Q: What is the target?

A: A VOC domain-containing protein from Micromonosporaceae, or possibly one domain of it.

Target sequence: MGFMHADDLVARVRLTVDDAASAMTFYREVFDAIELRRECLVDGQIVGAELVVGRHRLVISAWDSDLTSTGWGEEFPADATDPVLRLECAESAAVLRRAVAAGARVVPPADDTHAVIIRDPVGQRWTLVDGV

Q: And the site? The design is an 88-residue minibinder.

Starting sequence: MIIEINGEKIFISKEEFKKYLERAGNRNDAIVLLIRDLILNEDEDLDDIDLSKYKGALVRIYMDPDGNTYIEVKGDGDEDLYINVYED

A: The site centres on the target's strand from E35 to L41, along with nearby R28, V42, D43, V47 and L67. The binder's third strand pairs with that strand, and its second helix lies alongside. All structures and binding effects here are computed, not measured. Each step edits the parent sequence, the best binder so far.

Q: N28K replaces a helix residue that hydrogen-bonds to target E35. Good idea or bad idea for binding?

A: Bad idea; predicted binding drops. Lysine finds no steady partner, and binder V32 loses contact with target R38. A long, positive side chain may sit poorly near the target's arginines. The parent sequence stays.

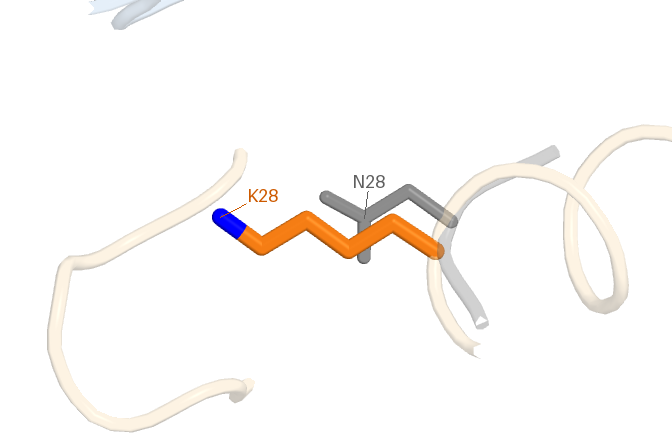
N28K, with the old binder laid onto the new pose and no target residue close enough to draw; close-ups show old side chains gray, new ones orange and target residues blue. Only one of the repeated predictions is pictured each time, with dashes for its possible hydrogen bonds; a bond that most other predictions lack is treated as absent in the text.

Q: Loop residue A57 makes a backbone hydrogen bond with target V42. Would A57R hurt the binder's grip?

A: Yes, it is predicted to weaken binding, so alanine stays. The backbone bond survives, and the contacts don't explain the loss.

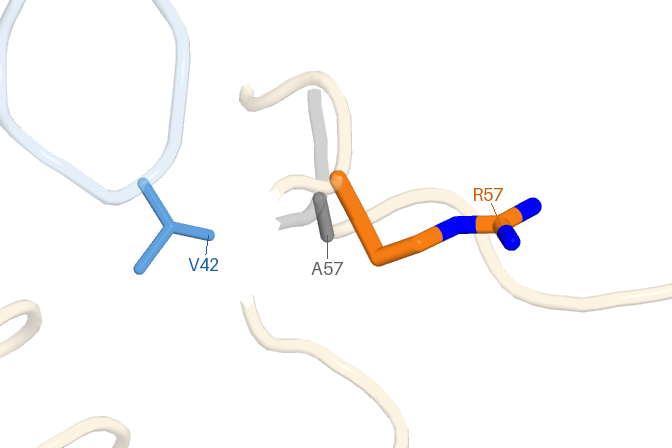
A57R with target V42.

Q: In the helix, V32 rests against target R38 and I39 against target V42. Is the effect of V32I plus I39E on affinity positive, negative, or null?

A: Strongly negative in the prediction, and both are discarded. Isoleucine only grazes target C40, V42 and G44, while glutamate hardly reaches V42. Binder L40 and M63 also lose contacts. A charge beside valine is a plausible culprit, but this step cannot separate the edits.

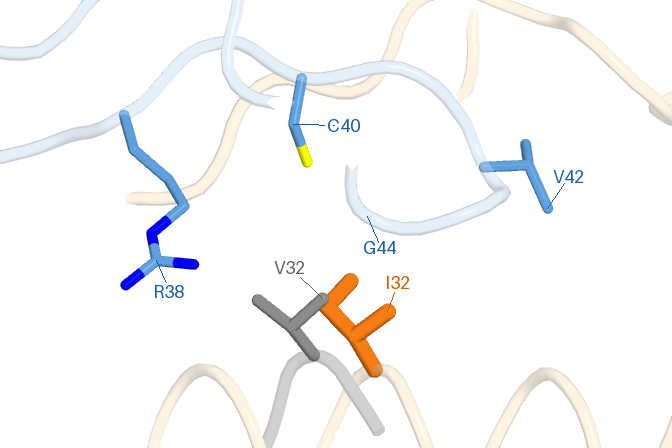
V32I with target R38, C40, V42 and G44.

Q: K55E reverses a loop charge that just brushes target V42. Good idea or bad?

A: Neither, really. Predicted binding holds steady, and the edit is not kept. Glutamate is equally peripheral, which probably explains why the charge matters little.

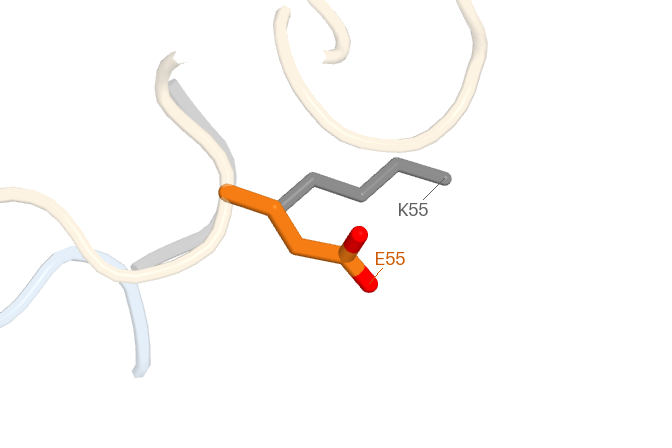
K55E, with no target residue close enough to draw.

Q: Helix residue D29 forms salt bridges with target R28 and R38. Strand residue I61 lies against R38 and bonds to its backbone. Would D29W with I61D hurt?

A: Yes, predicted binding falls sharply, and neither is kept. The variant has no reliable placement on the target. Tryptophan cannot form those salt bridges, and aspartate puts charge in a hydrophobic strand position; either could be responsible.

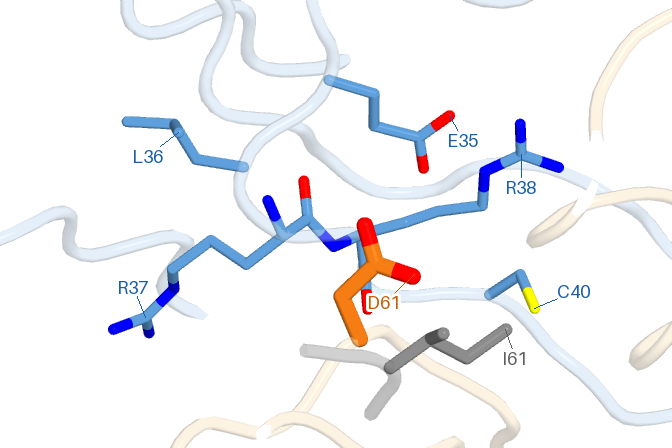
I61D, with the variant laid onto the earlier design's pose, beside target E35, L36, R37, R38 and C40.

Q: L58, on the strand, leans on target E39. Is L58M positive, negative, or null?

A: Null, as modelled, so leucine stays. Flexible methionine keeps E39 and also reaches target C40, L41 and V47, but touching more residues brings no clear gain.

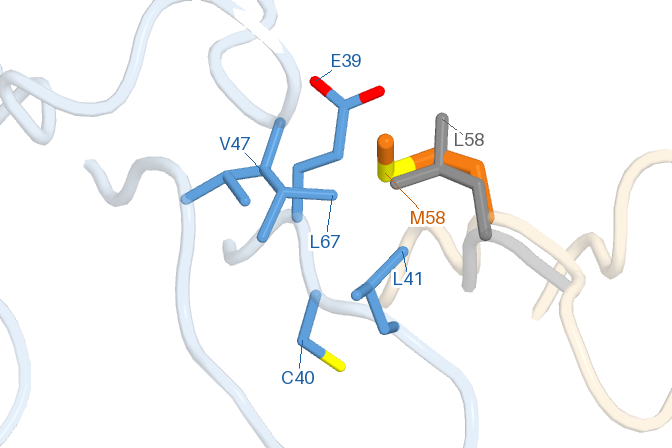
L58M with target E39, C40, L41, V47 and L67.

Q: Loop residues Y54 and K55 both skim target V42. Y54I with K55Q: good idea or bad?

A: Bad idea; predicted binding plunges, and the pair is dropped. The binder's position becomes uncertain, which such faint contacts don't explain. Since position 55 tolerates glutamate, suspicion falls on losing Y54, which may support the binder's own loop.

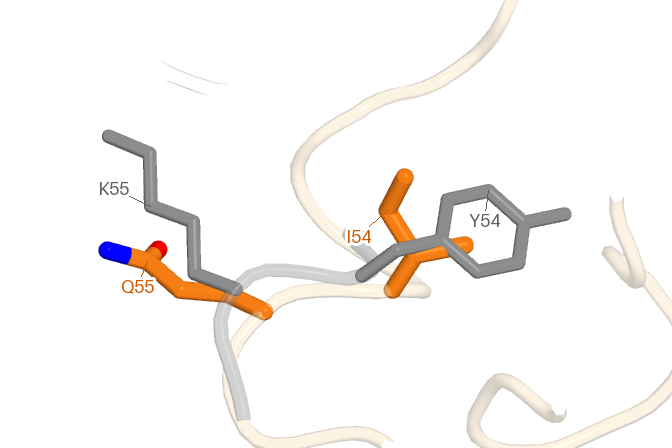
Y54I and K55Q, with no target residue close enough to draw.

Q: Would I39E alone, replacing the isoleucine against target V42, hurt the grip?

A: Yes, the predicted loss is large, so I39 stays. Glutamate scarcely meets V42, and binder V32, L40 and M63 lose their packing on target V42, R38 or E35. This edit is enough to account for the earlier loss alongside V32I. Target V42 apparently needs a nonpolar neighbour here.

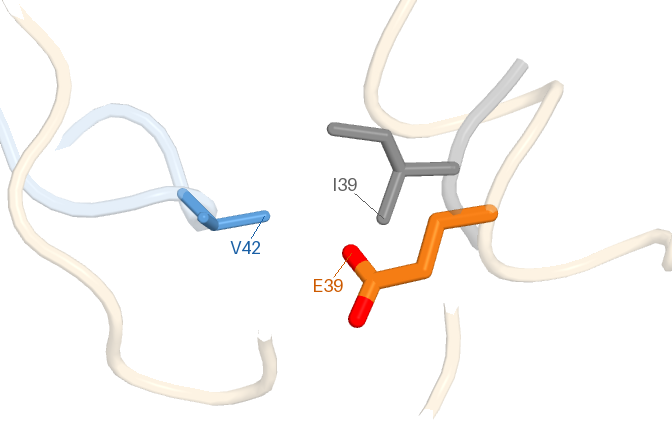
I39E with target V42.

Q: N28S shortens the residue hydrogen-bonded to target E35. Positive, negative, or null?

A: Null in the prediction, and it is not adopted. Serine only brushes target E35 and R38, and binder L40 slips off target V42. The hydrogen bond looks dispensable, so lysine's trouble probably comes from its length or charge.

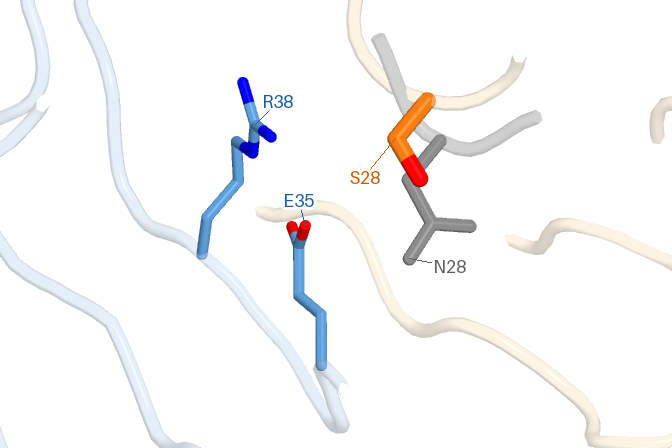
N28S with target E35 and R38.

Q: V32A trims the helix side chain resting on target R38. Good idea or bad?

A: Good idea; predicted affinity rises, and V32A enters the parent sequence. Alanine makes only faint contact with R38. It favors helices more than valine does, and its small size may let the helix settle beside the arginine.

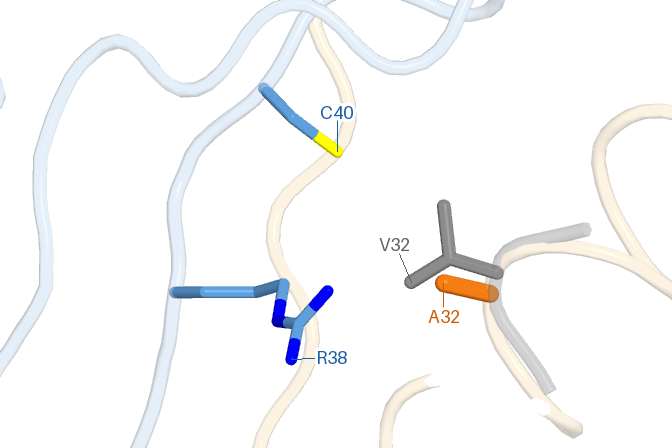
V32A with target R38 and C40.

Q: Loop residue G56 grazes target L41. Strand residue M63 packs against target E35 and L36 and bonds to the L36 backbone. Would G56D with M63Y hurt?

A: No, the pair is predicted to improve binding, and both join the parent sequence. Aspartate still only grazes L41. Tyrosine keeps methionine's contacts and adds packing and a hydrogen bond to target R38. That makes it the likelier contributor, though neither edit is tested alone.

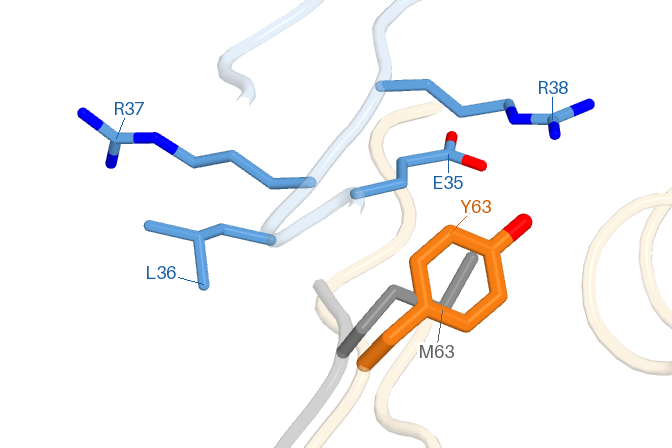
M63Y with target E35, L36, R37 and R38.

Q: On the strand, V59 bonds to the backbone of target C40 and nestles against C40 and V42, while Y62 lies on target R37. Is V59Y plus Y62W positive, negative, or null?

A: Negative, by prediction; both are set aside. Tryptophan still meets R37. Tyrosine keeps the backbone bond and V42 but stops packing against C40. Binder I39 and A57 lose their contacts with V42, and D29 its bridge to target R28. Extra bulk at 59 may be prying the surfaces apart, although tryptophan could contribute.

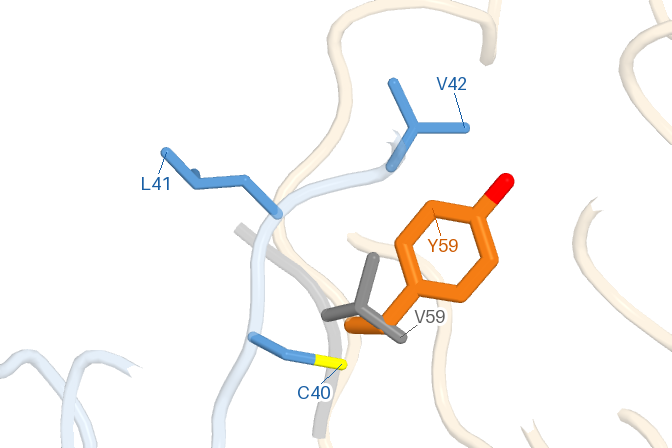
V59Y with target C40, L41 and V42.

Q: L58 touches target E39, and Y63 contacts target E35, L36 and R38. L58R with Y63F: good idea or bad?

A: Neither. Predicted binding holds steady, and the parent sequence stands. Arginine gains a salt bridge with E39 and a hydrogen bond to the backbone of target L67. Phenylalanine keeps the packing but loses the hydrogen bond to R38, and binder R36 leaves target V42. Gains and losses may cancel, or these bonds may matter little.

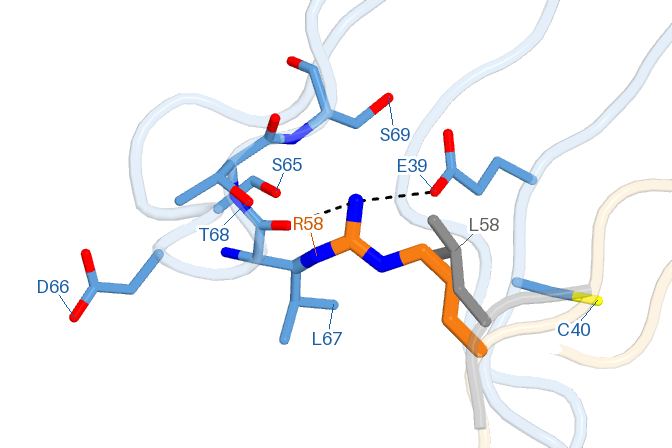
L58R with target E39, C40 and S65 through S69.

Q: A32 lightly touches target R38, and Y62 lies on target R37. Would A32V with Y62P hurt?

A: Yes, predicted binding is much weaker, and both are rejected. Valine now meets target C40, while proline only skims target L36 and R37. Binder Y63 loses E35 and its hydrogen bond to R38. Proline probably distorts the strand, on top of undoing the earlier gain from alanine.

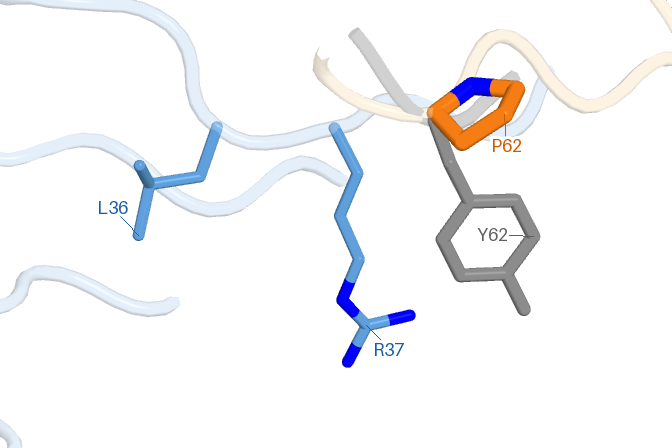
Y62P with target L36 and R37.

Q: A57 still bonds to the backbone of target V42. In this parent sequence, is A57R positive, negative, or null?

A: Null this time, as computed, and it is not kept. The backbone bond persists, while binder R36 loses its packing on V42. The contacts don't reveal why the earlier penalty disappears, but arginine helps in neither setting.

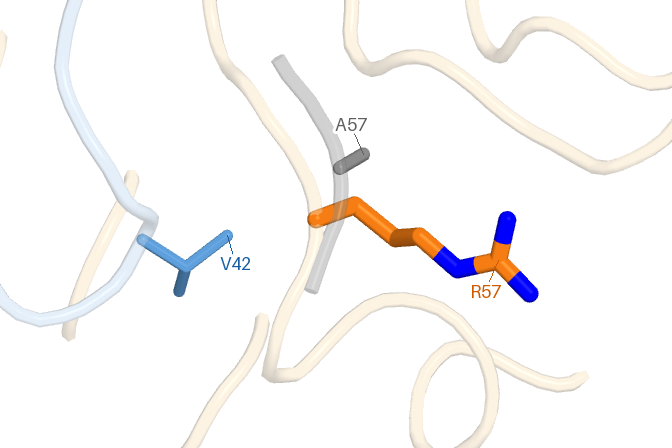
A57R with target V42.

Q: D29 bridges target R28 and R38, though it sits near the like charge of target E35. Y54 skims target V42. D29F with Y54F: good idea or bad?

A: Bad idea; predicted binding falls steeply, so neither carries forward. No dependable bound arrangement emerges, as with the other aromatic replacement of D29. Losing the salt bridges is the likelier cause, but Y54's hydroxyl could matter too.

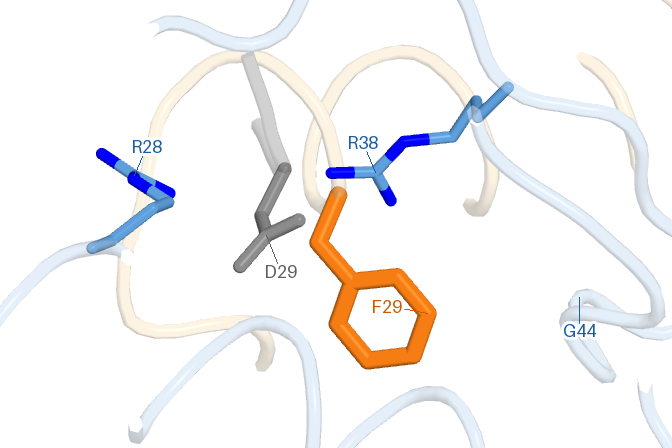
D29F with target R28, R38 and G44.

Q: Would V59P hurt, given valine's backbone bond to target C40 and its packing against C40 and V42?

A: Yes, the predicted weakening is severe, and valine stays. Proline retains a backbone bond to C40 and touches V42, but no longer packs against C40. Binder L58 picks up target L41, while A57 loses its bond to V42. Proline's constrained backbone and missing amide hydrogen probably disturb the strand pairing.

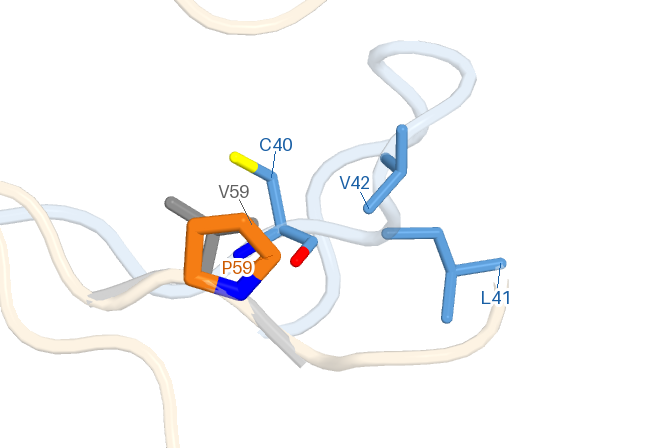
V59P with target C40, L41 and V42.

Q: Y62V removes the ring lying on target R37. Positive, negative, or null?

A: Null, according to the prediction, so the parent sequence is unchanged. Valine makes only light contact with target L36 and R37. It suits strands well, suggesting that backbone shape matters more here than the ring does.

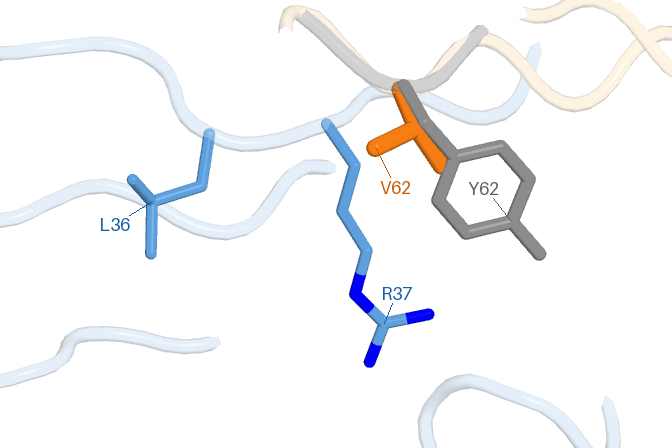
Y62V with target L36 and R37.

Q: D29 pairs with target R28 and R38, and I61 contacts R38 through side chain and backbone. D29E with I61V: good idea or bad?

A: Bad idea; predicted binding drops, and neither is retained. Glutamate bridges only to R38, while valine preserves both kinds of contact. The longer acid may be poorly placed to reach both arginines, though valine's smaller size could also cost something.

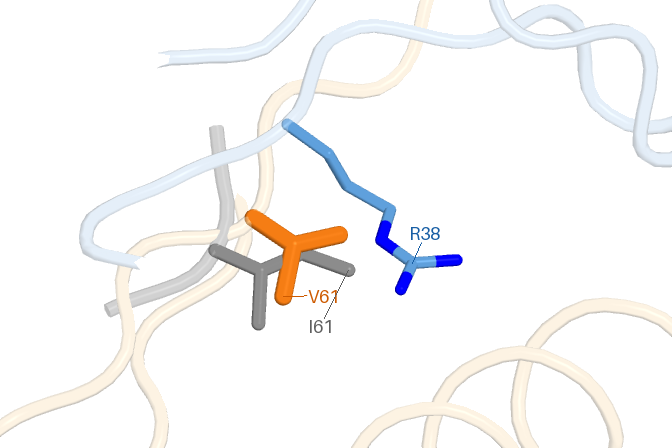
I61V with target R38.

Q: Which design comes out best overall?

A: The one carrying V32A, G56D and M63Y. It is predicted to bind far better than the start, with a confidently modelled interface.

Final sequence: MIIEINGEKIFISKEEFKKYLERAGNRNDAIALLIRDLILNEDEDLDDIDLSKYKDALVRIYYDPDGNTYIEVKGDGDEDLYINVYED

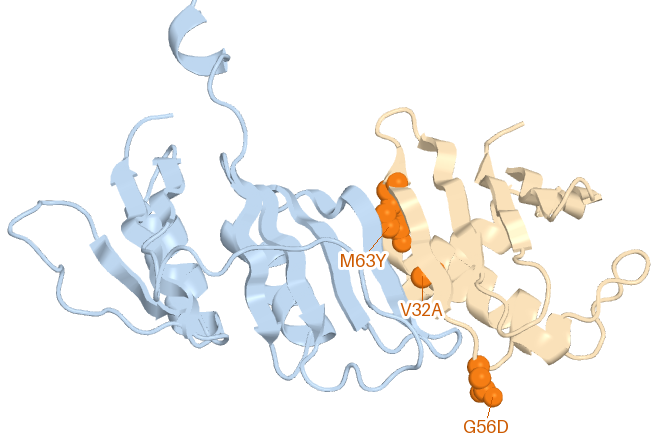
The whole final complex, with the target pale blue, the binder pale orange and side chains that differ from the start as orange spheres.

Q: What does this target want from a binder?

A: The predictions favor an unbroken pairing edge, with binder positions 57, 59, 61 and 63 bonding to the backbone of target V42, C40, R38 and L36. They favor compact, nonpolar V59 and I61, and an aromatic ring at 63, a preference inferred from paired edits. On the helix, they favor small alanine at 32 and hydrophobic I39, which joins L40 against target V42. Aspartate at 29 appears well suited to target R28 and R38, although it is never changed alone.

Binder positions 55, 58 and 62 allow some variation, and 28 accepts serine. The predictions argue against proline in the pairing strand, glutamate at 39 and lysine at 28. Less certainly, they argue against bulk at 59, aromatics at 29, charge at 61 and replacing Y54.